# Designing an antibody Fv against a PAE0736-like protein

The target is the PAE0736-like N-terminal domain-containing protein from Thermoproteus.

Target sequence: MAVILATTIGGKEAAIARDLCDCLYGQGDTAVVCEPISPGVFYAKFSDKSVLDRCLSMKYFKAMIKRVELYDGVSDSAPSQGYSRARRVGKYIFIKF

Starting design, with VH and VL each numbered sequentially: VH: QVQLVQSGAEVKKPGSSVKVSCKASGGPPGKFGISWVRQAPGQGLEWMGWISTLRGKTNYAQKFQGRVIITADESSNTAYMELNSLKSEDTAVYYCAKFSIGFVKKGGKTVFEQTLIWGQGTMVTVSS VL: DIVLTQTPLSLPVSLGDQASISCRSSQSLLHSNGNNYLHWYLQKPGQSPKLLIYKASNRASGVPDRFSGSGSGTDFTLKISRVEAEDLGVYFCSQSLTVKQITFGAGTKLELK

Predicted structure:
């Protein structure tokens, strides 16, 4: 599974995360996870990039989501090794190899 | 919240076909996946198939392969289930259902709630 | 196909009793993400099924805390700590490891003795 870190309008992150995961879920991704992290920030774990891109291309998501950053994983603890990039947001660490 | 509203009850003769509609309204402005499930009187729930309304892709239960056609109209947010070559054992209530994810607050935390939202059901009676 | 076997098929109770319903899956419902994709529904006569428990142990909104779900992998249990009249009906387990193929247990009828 892959992960996006997304930026929205502050106060809307929970609703937009729900709406994005509902789109992914309705397209057959039962393992999708979306969580708001902080004002204007949420993450989504997903299985199929092409499905994600189709969801994100909808007018609603284009208007509501400011930035999307792709990562390989998300963890609650620092990795010991093997990452080219790690970014902490709240209690989460986003990892890129 | 998403609501699923189905077409009305139908009485059909053996050998004919029925086409049941399911309109999604309310909730987020996204595309939907719709499942169809039936229940004969006094019996359990039987999954018939599913459509991705975003992709138009379908998947059918083996029992119904070749007799069921599930379609969707994106412009009206409506899915359809057509069952052909009807027999008396096809007498049942036919449901559409949608997976949905919602947020609720429990103990001050935002929690994802996964659910299957059901239409009201459509009674199809097949009799001579 | 994933087969769900519920036991018992009929569960007579008195009001105030504890009730326990089992659902066994022919394949593990534990996804690599750590979630079990097993759900519990209650259906009353003439009504659509209503969600009680999702992903094995999470109560849906508005569901009283006398309902609890447990289990992982292939074995799952729904418990009602004190049965009330409104709890009577048919309970179904359902799996959604993929939304493309959902299966249901045969149902357990919770009824008065």
């Amino acid at each position: 599974m892959a992960v996006i870190l997304a930026t929205t309008i502050g106060g809307k992150e929970a609703a937009i995360a729900r709406d994005l995961c509902d789109c992914l879920y309705g397209q057959g991704d039962t393992a999708v996870v979306c969580e708001p992290i902080s004002p204007g920030v949420f993450y989504a774990k997903f299985s199929d990039k092409s499905v994600l891109d189709r969801c994100l291309s909808m007018k609603y998501f284009k208007a509501m989501i400011k930035r999307v950053e792709l990562y390989d994983g998300v963890s609650d603890s620092a990795p010991s090794q093997g990452y080219s990039r790690a970014r902490r947001v709240g209690k989460y660490i986003f990892i890129k190899f | 919240q998403v609501q699923l509203v189905q077409s009305g009850a139908e009485v059909k003769k053996p050998g004919s076909s029925v086409k049941v509609s399911c309109k999604a309204s309310g909730g987020p402005p996204g595309k939907f996946g719709i499942s169809w499930v039936r229940q004969a009187p006094g019996q359990g729930l039987e999954w018939m198939g599913w459509i991705s309304t975003l992709r138009g892709k379908t998947n059918y239960a083996q029992k119904f392969q070749g007799r069921v056609i599930i379609t969707a109209d994106e412009s009206s947010n409506t899915a359809y289930m057509e069952l052909n070559s009807l027999k008396s054992e096809d007498t049942a209530v036919y449901y559409c259902a949608k997976f949905s994810i919602g947020f609720v607050k429990k103990g001050g935390k935002t929690v994802f709630e996964q659910t299957l939202i059901w239409g009201q059901g459509t009674m199809v009676t097949v009799s001579s | 196909d994933i087969v769900l076997t519920q036991t018992p098929l009929s569960l007579p109770v008195s009001l105030g009793d504890q009730a326990s319903i089992s659902c066994r899956s022919s394949q593990s419902l534990l996804h690599s993400n750590g979630n079990n994709y097993l759900h519990w529904y209650l259906q009353k006569p003439g009504q659509s099924p209503k969600l009680l428990i999702y992903k094995a142990s999470n109560r849906a909104s508005g569901v009283p805390d006398r309902f609890s779900g447990s289990g992982s992998g292939t074995d799952f249990t729904l418990k009602i700590s004190r049965v009330e009249a409104e709890d009577l009906g048919v309970y179904f387990c359902s799996q959604s490891l993929t939304v493309k193929q959902i299966t249901f247990g045969a149902g357990t009828k919770l009824e008065l003795k």

All structures and outcomes here are computed predictions, plausible but not checked by measurement.

## CDR-H2 and CDR-L3

What happens when R to L at VH position 55 is combined with L to E at VL position 97?

The pair is predicted to stabilize the complex greatly, and both edits are carried forward. VH R55 sits close to target R54, another positive charge, whereas leucine packs against target Q27 and V51. VL position 97 keeps its backbone hydrogen bond to target T30. Trading repulsion for packing is a plausible explanation, though this variant cannot separate the two edits.

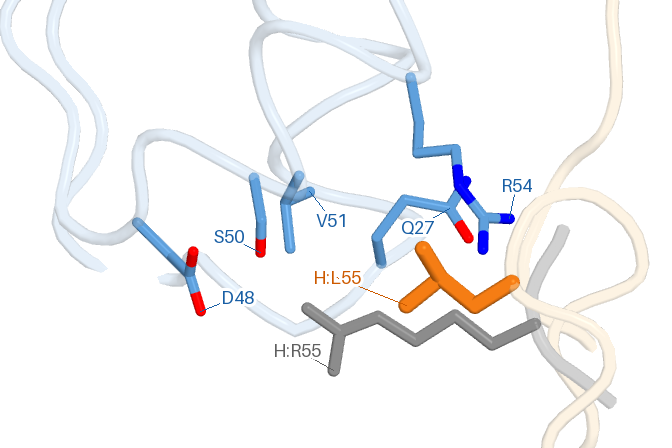
R to L at VH position 55 near target Q27, V51 and R54, with the old side chain gray, the new one orange and target residues blue. These views use one predicted model apiece and draw its polar contacts as dashes; the text follows the consensus of the predictions, so the two can differ.

## The heavy-chain loops and the target's helices

How does K to V at VH position 98, in CDR-H3, compare with the best design so far?

It ranks lower. The lysine forms a salt bridge with target D22, while the short, uncharged valine makes no lasting contact. A new salt bridge between VH K31 and target D19 apparently does not make up for the loss.

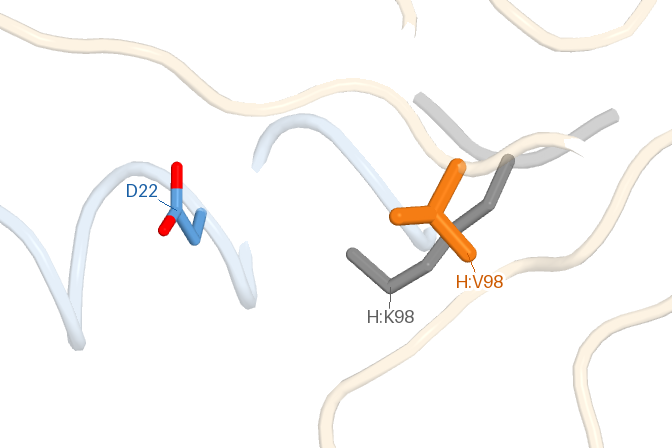
K to V at VH position 98, beside target D22.

What does L to E at VH position 54, in CDR-H2, do?

This edit is predicted to destabilize the complex severely. Leucine packs among target Q27, R54, C55 and M58, and its backbone hydrogen-bonds to that arginine. The glutamate variant cannot be placed reliably, so its contacts are unknown. Burying a charge here may be costly, even with an arginine nearby.

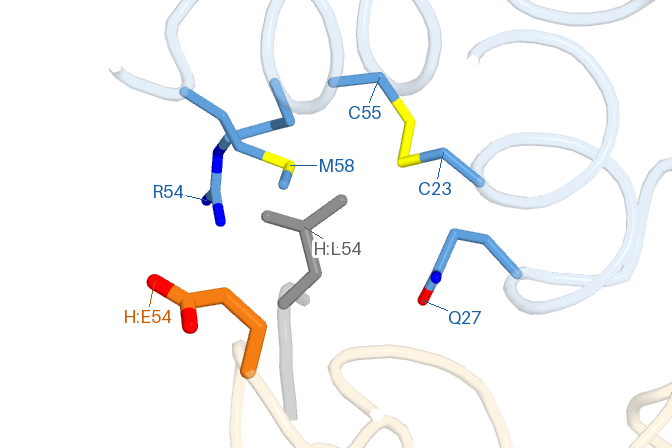
L to E at VH position 54, laid onto the earlier design's pose, with target C23, Q27, R54, C55 and M58.

Back in CDR-H3, what follows from S to K at VH position 100?

The variant ranks lower. Both residues only graze target D22 and Y25, and lysine gains no salt bridge. VH P28 and P29 lose their packing on target R18 and Y60, respectively, so the longer side chain may disturb the surrounding fit.

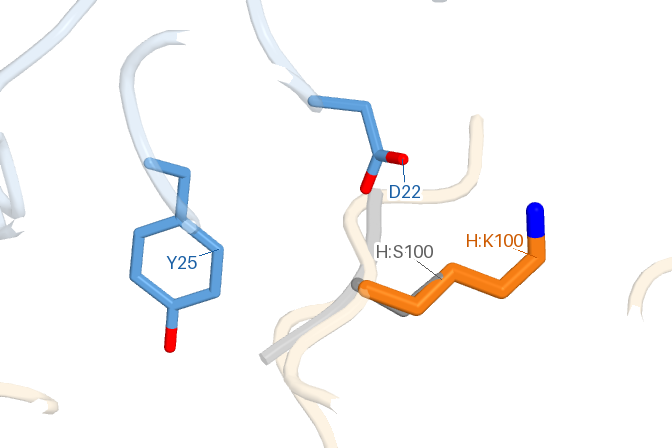
S to K at VH position 100, near target D22 and Y25.

In CDR-H1, how does G to P at VH position 33 fare?

It ranks higher and becomes the best design so far. Glycine makes a backbone-to-backbone hydrogen bond with target G26. Proline has no amide hydrogen to donate, but its ring packs against that residue. Target G26 lacks a side chain, which probably lets the ring lie close, and proline may also stiffen the loop.

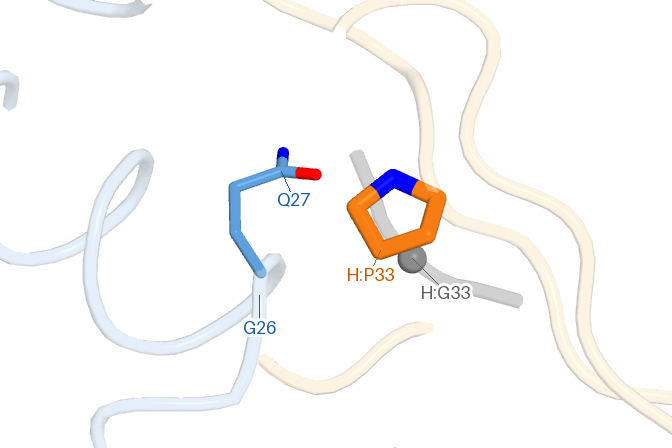
G to P at VH position 33, beside target G26 and Q27.

What is the effect of L to N at VH position 54?

The variant ranks far lower. Leucine's packing on target Q27, R54 and C55 gives way to a complex with no dependable arrangement. Asparagine is neutral and close to leucine in size, which suggests that polarity, even without charge, suits this site poorly.

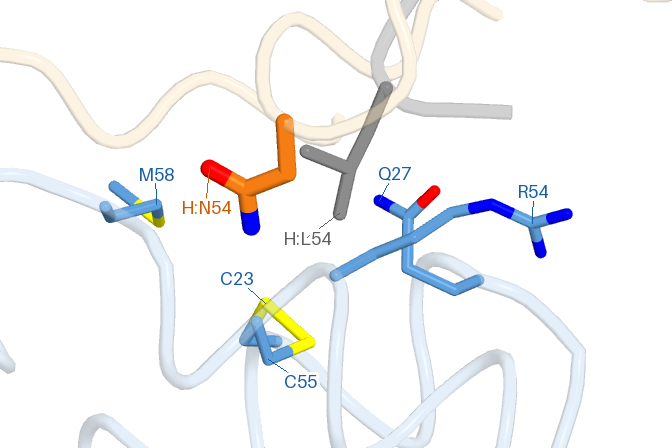
L to N at VH position 54, with target C23, Q27, R54, C55 and M58.

Farther along CDR-H3, what comes of F to S at VH position 103?

The edit is predicted to stabilize the complex and joins the best design so far. Phenylalanine rests against target R18, which serine hardly reaches. Elsewhere, VL Y37 gains packing on target A31, while VL K100 loses it on target G28. These contacts do not clearly explain the gain, although a small polar residue may suit an exposed spot better.

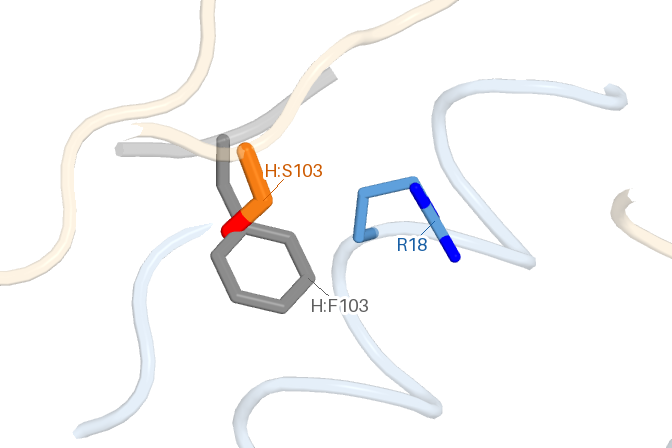
F to S at VH position 103, near target R18.

On this background, what does P to G at VH position 33 do?

Restoring glycine is predicted to destabilize the complex, so proline stays. Packing on target G26 dwindles to a light touch on target G26 and Q27, and VH P29 loses contact with target Y60. The comparison favors proline in both directions.

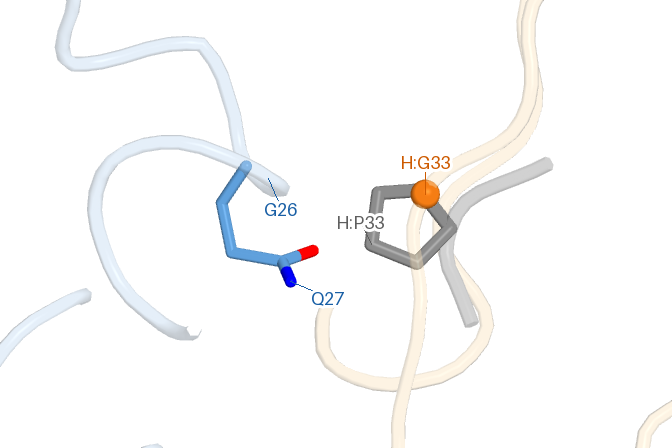
P to G at VH position 33, beside target G26 and Q27.

How does the design respond to I to H at VH position 101, in CDR-H3?

It ranks lower. Isoleucine packs along a helix, against target R18, C21, D22 and Y25, with a backbone hydrogen bond to target D22. Histidine keeps that bond and adds another to the same residue, but packs only on target C21 and Y25. Broad nonpolar contact seems worth more here than the extra bond.

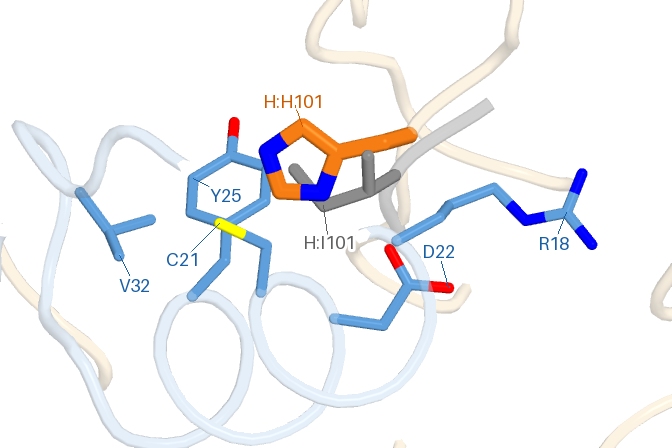
I to H at VH position 101, with target R18, C21, D22, Y25 and V32.

## Around target Y25 and the adjoining loop

What results from pairing F to H at VH position 99 with E to L at VL position 97?

The ranking is essentially unchanged, and neither edit is kept. Histidine packs on target Y25 as phenylalanine does. The VL glutamate by now has no persistent contact, while leucine restores the backbone hydrogen bond to target T30. Both positions may be tolerant, or the effects may cancel.

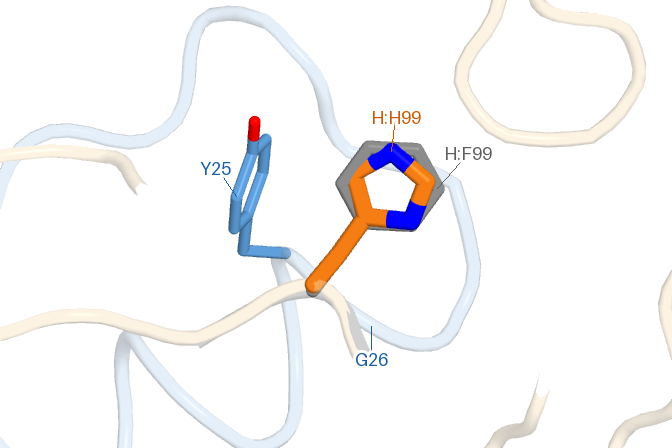
F to H at VH position 99, near target Y25 and G26.

In CDR-L1, what does N to A at VL position 33 change?

The edit is predicted to destabilize the complex. Asparagine only brushes target A31, and alanine loses even that. Neighboring VL H31 also stops packing on target A31, so the asparagine may help position its loop. A new hydrogen bond from VL Y37 to the target T30 backbone does not appear to compensate.

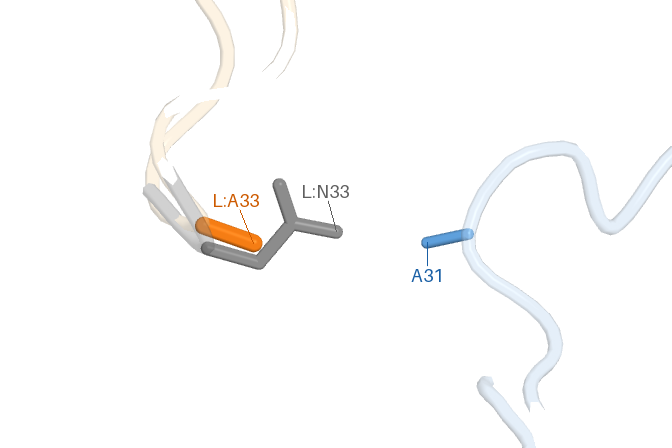
N to A at VL position 33, near target A31.

Where does I to F at VH position 101 rank?

It ranks far below the best design so far. Phenylalanine keeps the backbone hydrogen bond and the packing on target C21, D22 and Y25. It also reaches target V32 but, like histidine, loses target R18. The contacts alone do not explain so large a drop, though a flat ring may fit this helix less well than a branched chain.

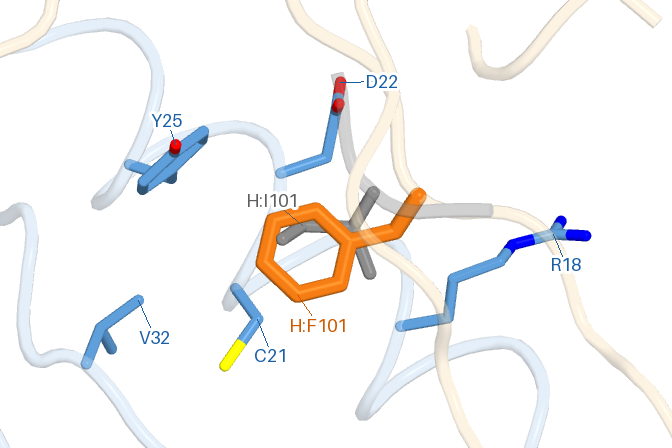
I to F at VH position 101, with target R18, C21, D22, Y25 and V32.

How about S to Y at VL position 96, in CDR-L3?

Predicted stability stays about the same, and serine is retained. Serine skims target T30, and tyrosine merely adds a glancing contact with target Y25. The position seems to have room for a ring but little for it to pack against.

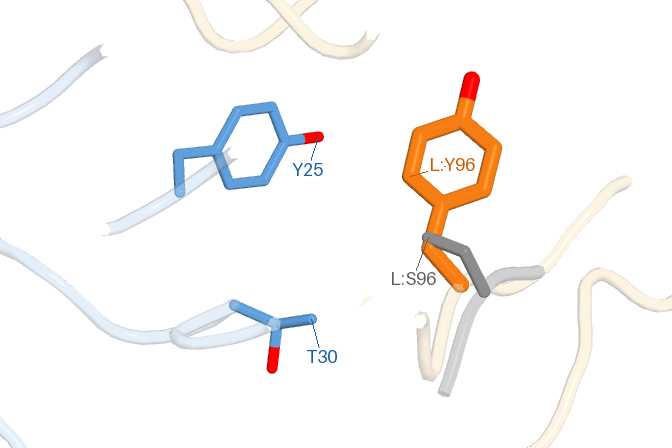
S to Y at VL position 96, near target Y25 and T30.

## Heavy- and light-chain loops across the site

What does L to F at VH position 54 bring?

A large destabilization of the complex is predicted. Phenylalanine keeps all of leucine's contacts and adds target C23, but VH P28 loses its packing on target D22, as does VH I101 on target R18. The bulkier ring may shift the antibody along the helix. Together with glutamate and asparagine, it suggests that the site selects for both size and nonpolar character.

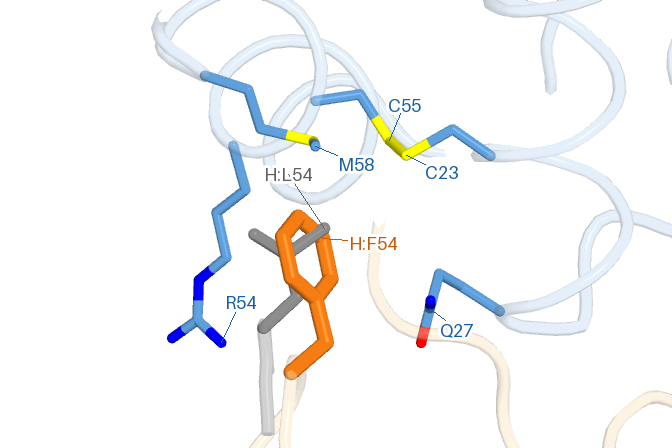
L to F at VH position 54, with target C23, Q27, R54, C55 and M58.

What if N to V at VL position 33 accompanies T to S at VL position 98?

This variant ranks lower. Valine grazes target M1 as well as target A31, while serine loses threonine's faint contact with target T30. As with alanine at VL position 33, VL H31 stops packing on target A31. That fits a supporting role for the asparagine, but either edit could contribute.

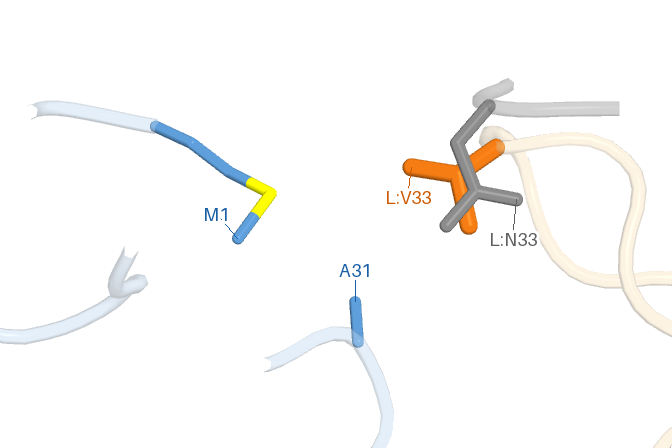
N to V at VL position 33, near target M1 and A31.

And how does S to A at VH position 100 fare?

It ranks about level with the best design so far and is not adopted. Serine now hydrogen-bonds to target D22, while alanine lies only loosely against target D22 and Y25. The bond appears dispensable and, given the lysine result, small size may matter more.

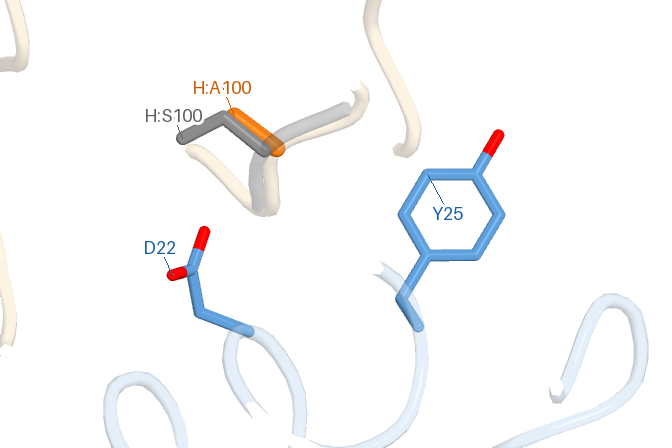
S to A at VH position 100, near target D22 and Y25.

## What this target wants from a binder

The best design overall carries G to P at VH position 33, R to L at VH position 55, F to S at VH position 103 and L to E at VL position 97. It ranks far higher than the start, and its interface is predicted with confidence.

Its sequence: VH: QVQLVQSGAEVKKPGSSVKVSCKASGGPPGKFPISWVRQAPGQGLEWMGWISTLLGKTNYAQKFQGRVIITADESSNTAYMELNSLKSEDTAVYYCAKFSIGSVKKGGKTVFEQTLIWGQGTMVTVSS VL: DIVLTQTPLSLPVSLGDQASISCRSSQSLLHSNGNNYLHWYLQKPGQSPKLLIYKASNRASGVPDRFSGSGSGTDFTLKISRVEAEDLGVYFCSQSETVKQITFGAGTKLELK

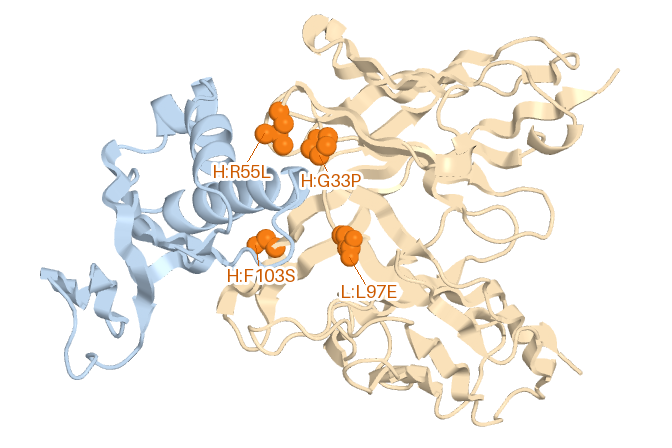
The whole final complex, with the target pale blue, the binder pale orange and side chains that differ from the start as orange spheres.

The predictions favor closely fitting aliphatic side chains on the target's helices: leucine at VH position 54 among target Q27, R54, C55 and M58, and isoleucine at VH position 101 along target R18 to Y25. They also favor lysine at VH position 98 to pair with target D22, and proline at VH position 33 over target G26.

Small residues suit VH positions 100 and 103, and asparagine is preferred at VL position 33, beside target A31. Leucine at VH position 55 looks a better neighbor for target R54 than arginine, although that edit is never tested alone.

The predictions argue against polar or aromatic replacements at VH position 54, rings at VH position 101 and lysine at VH position 100. On this surface, an added contact is no guarantee of a higher rank.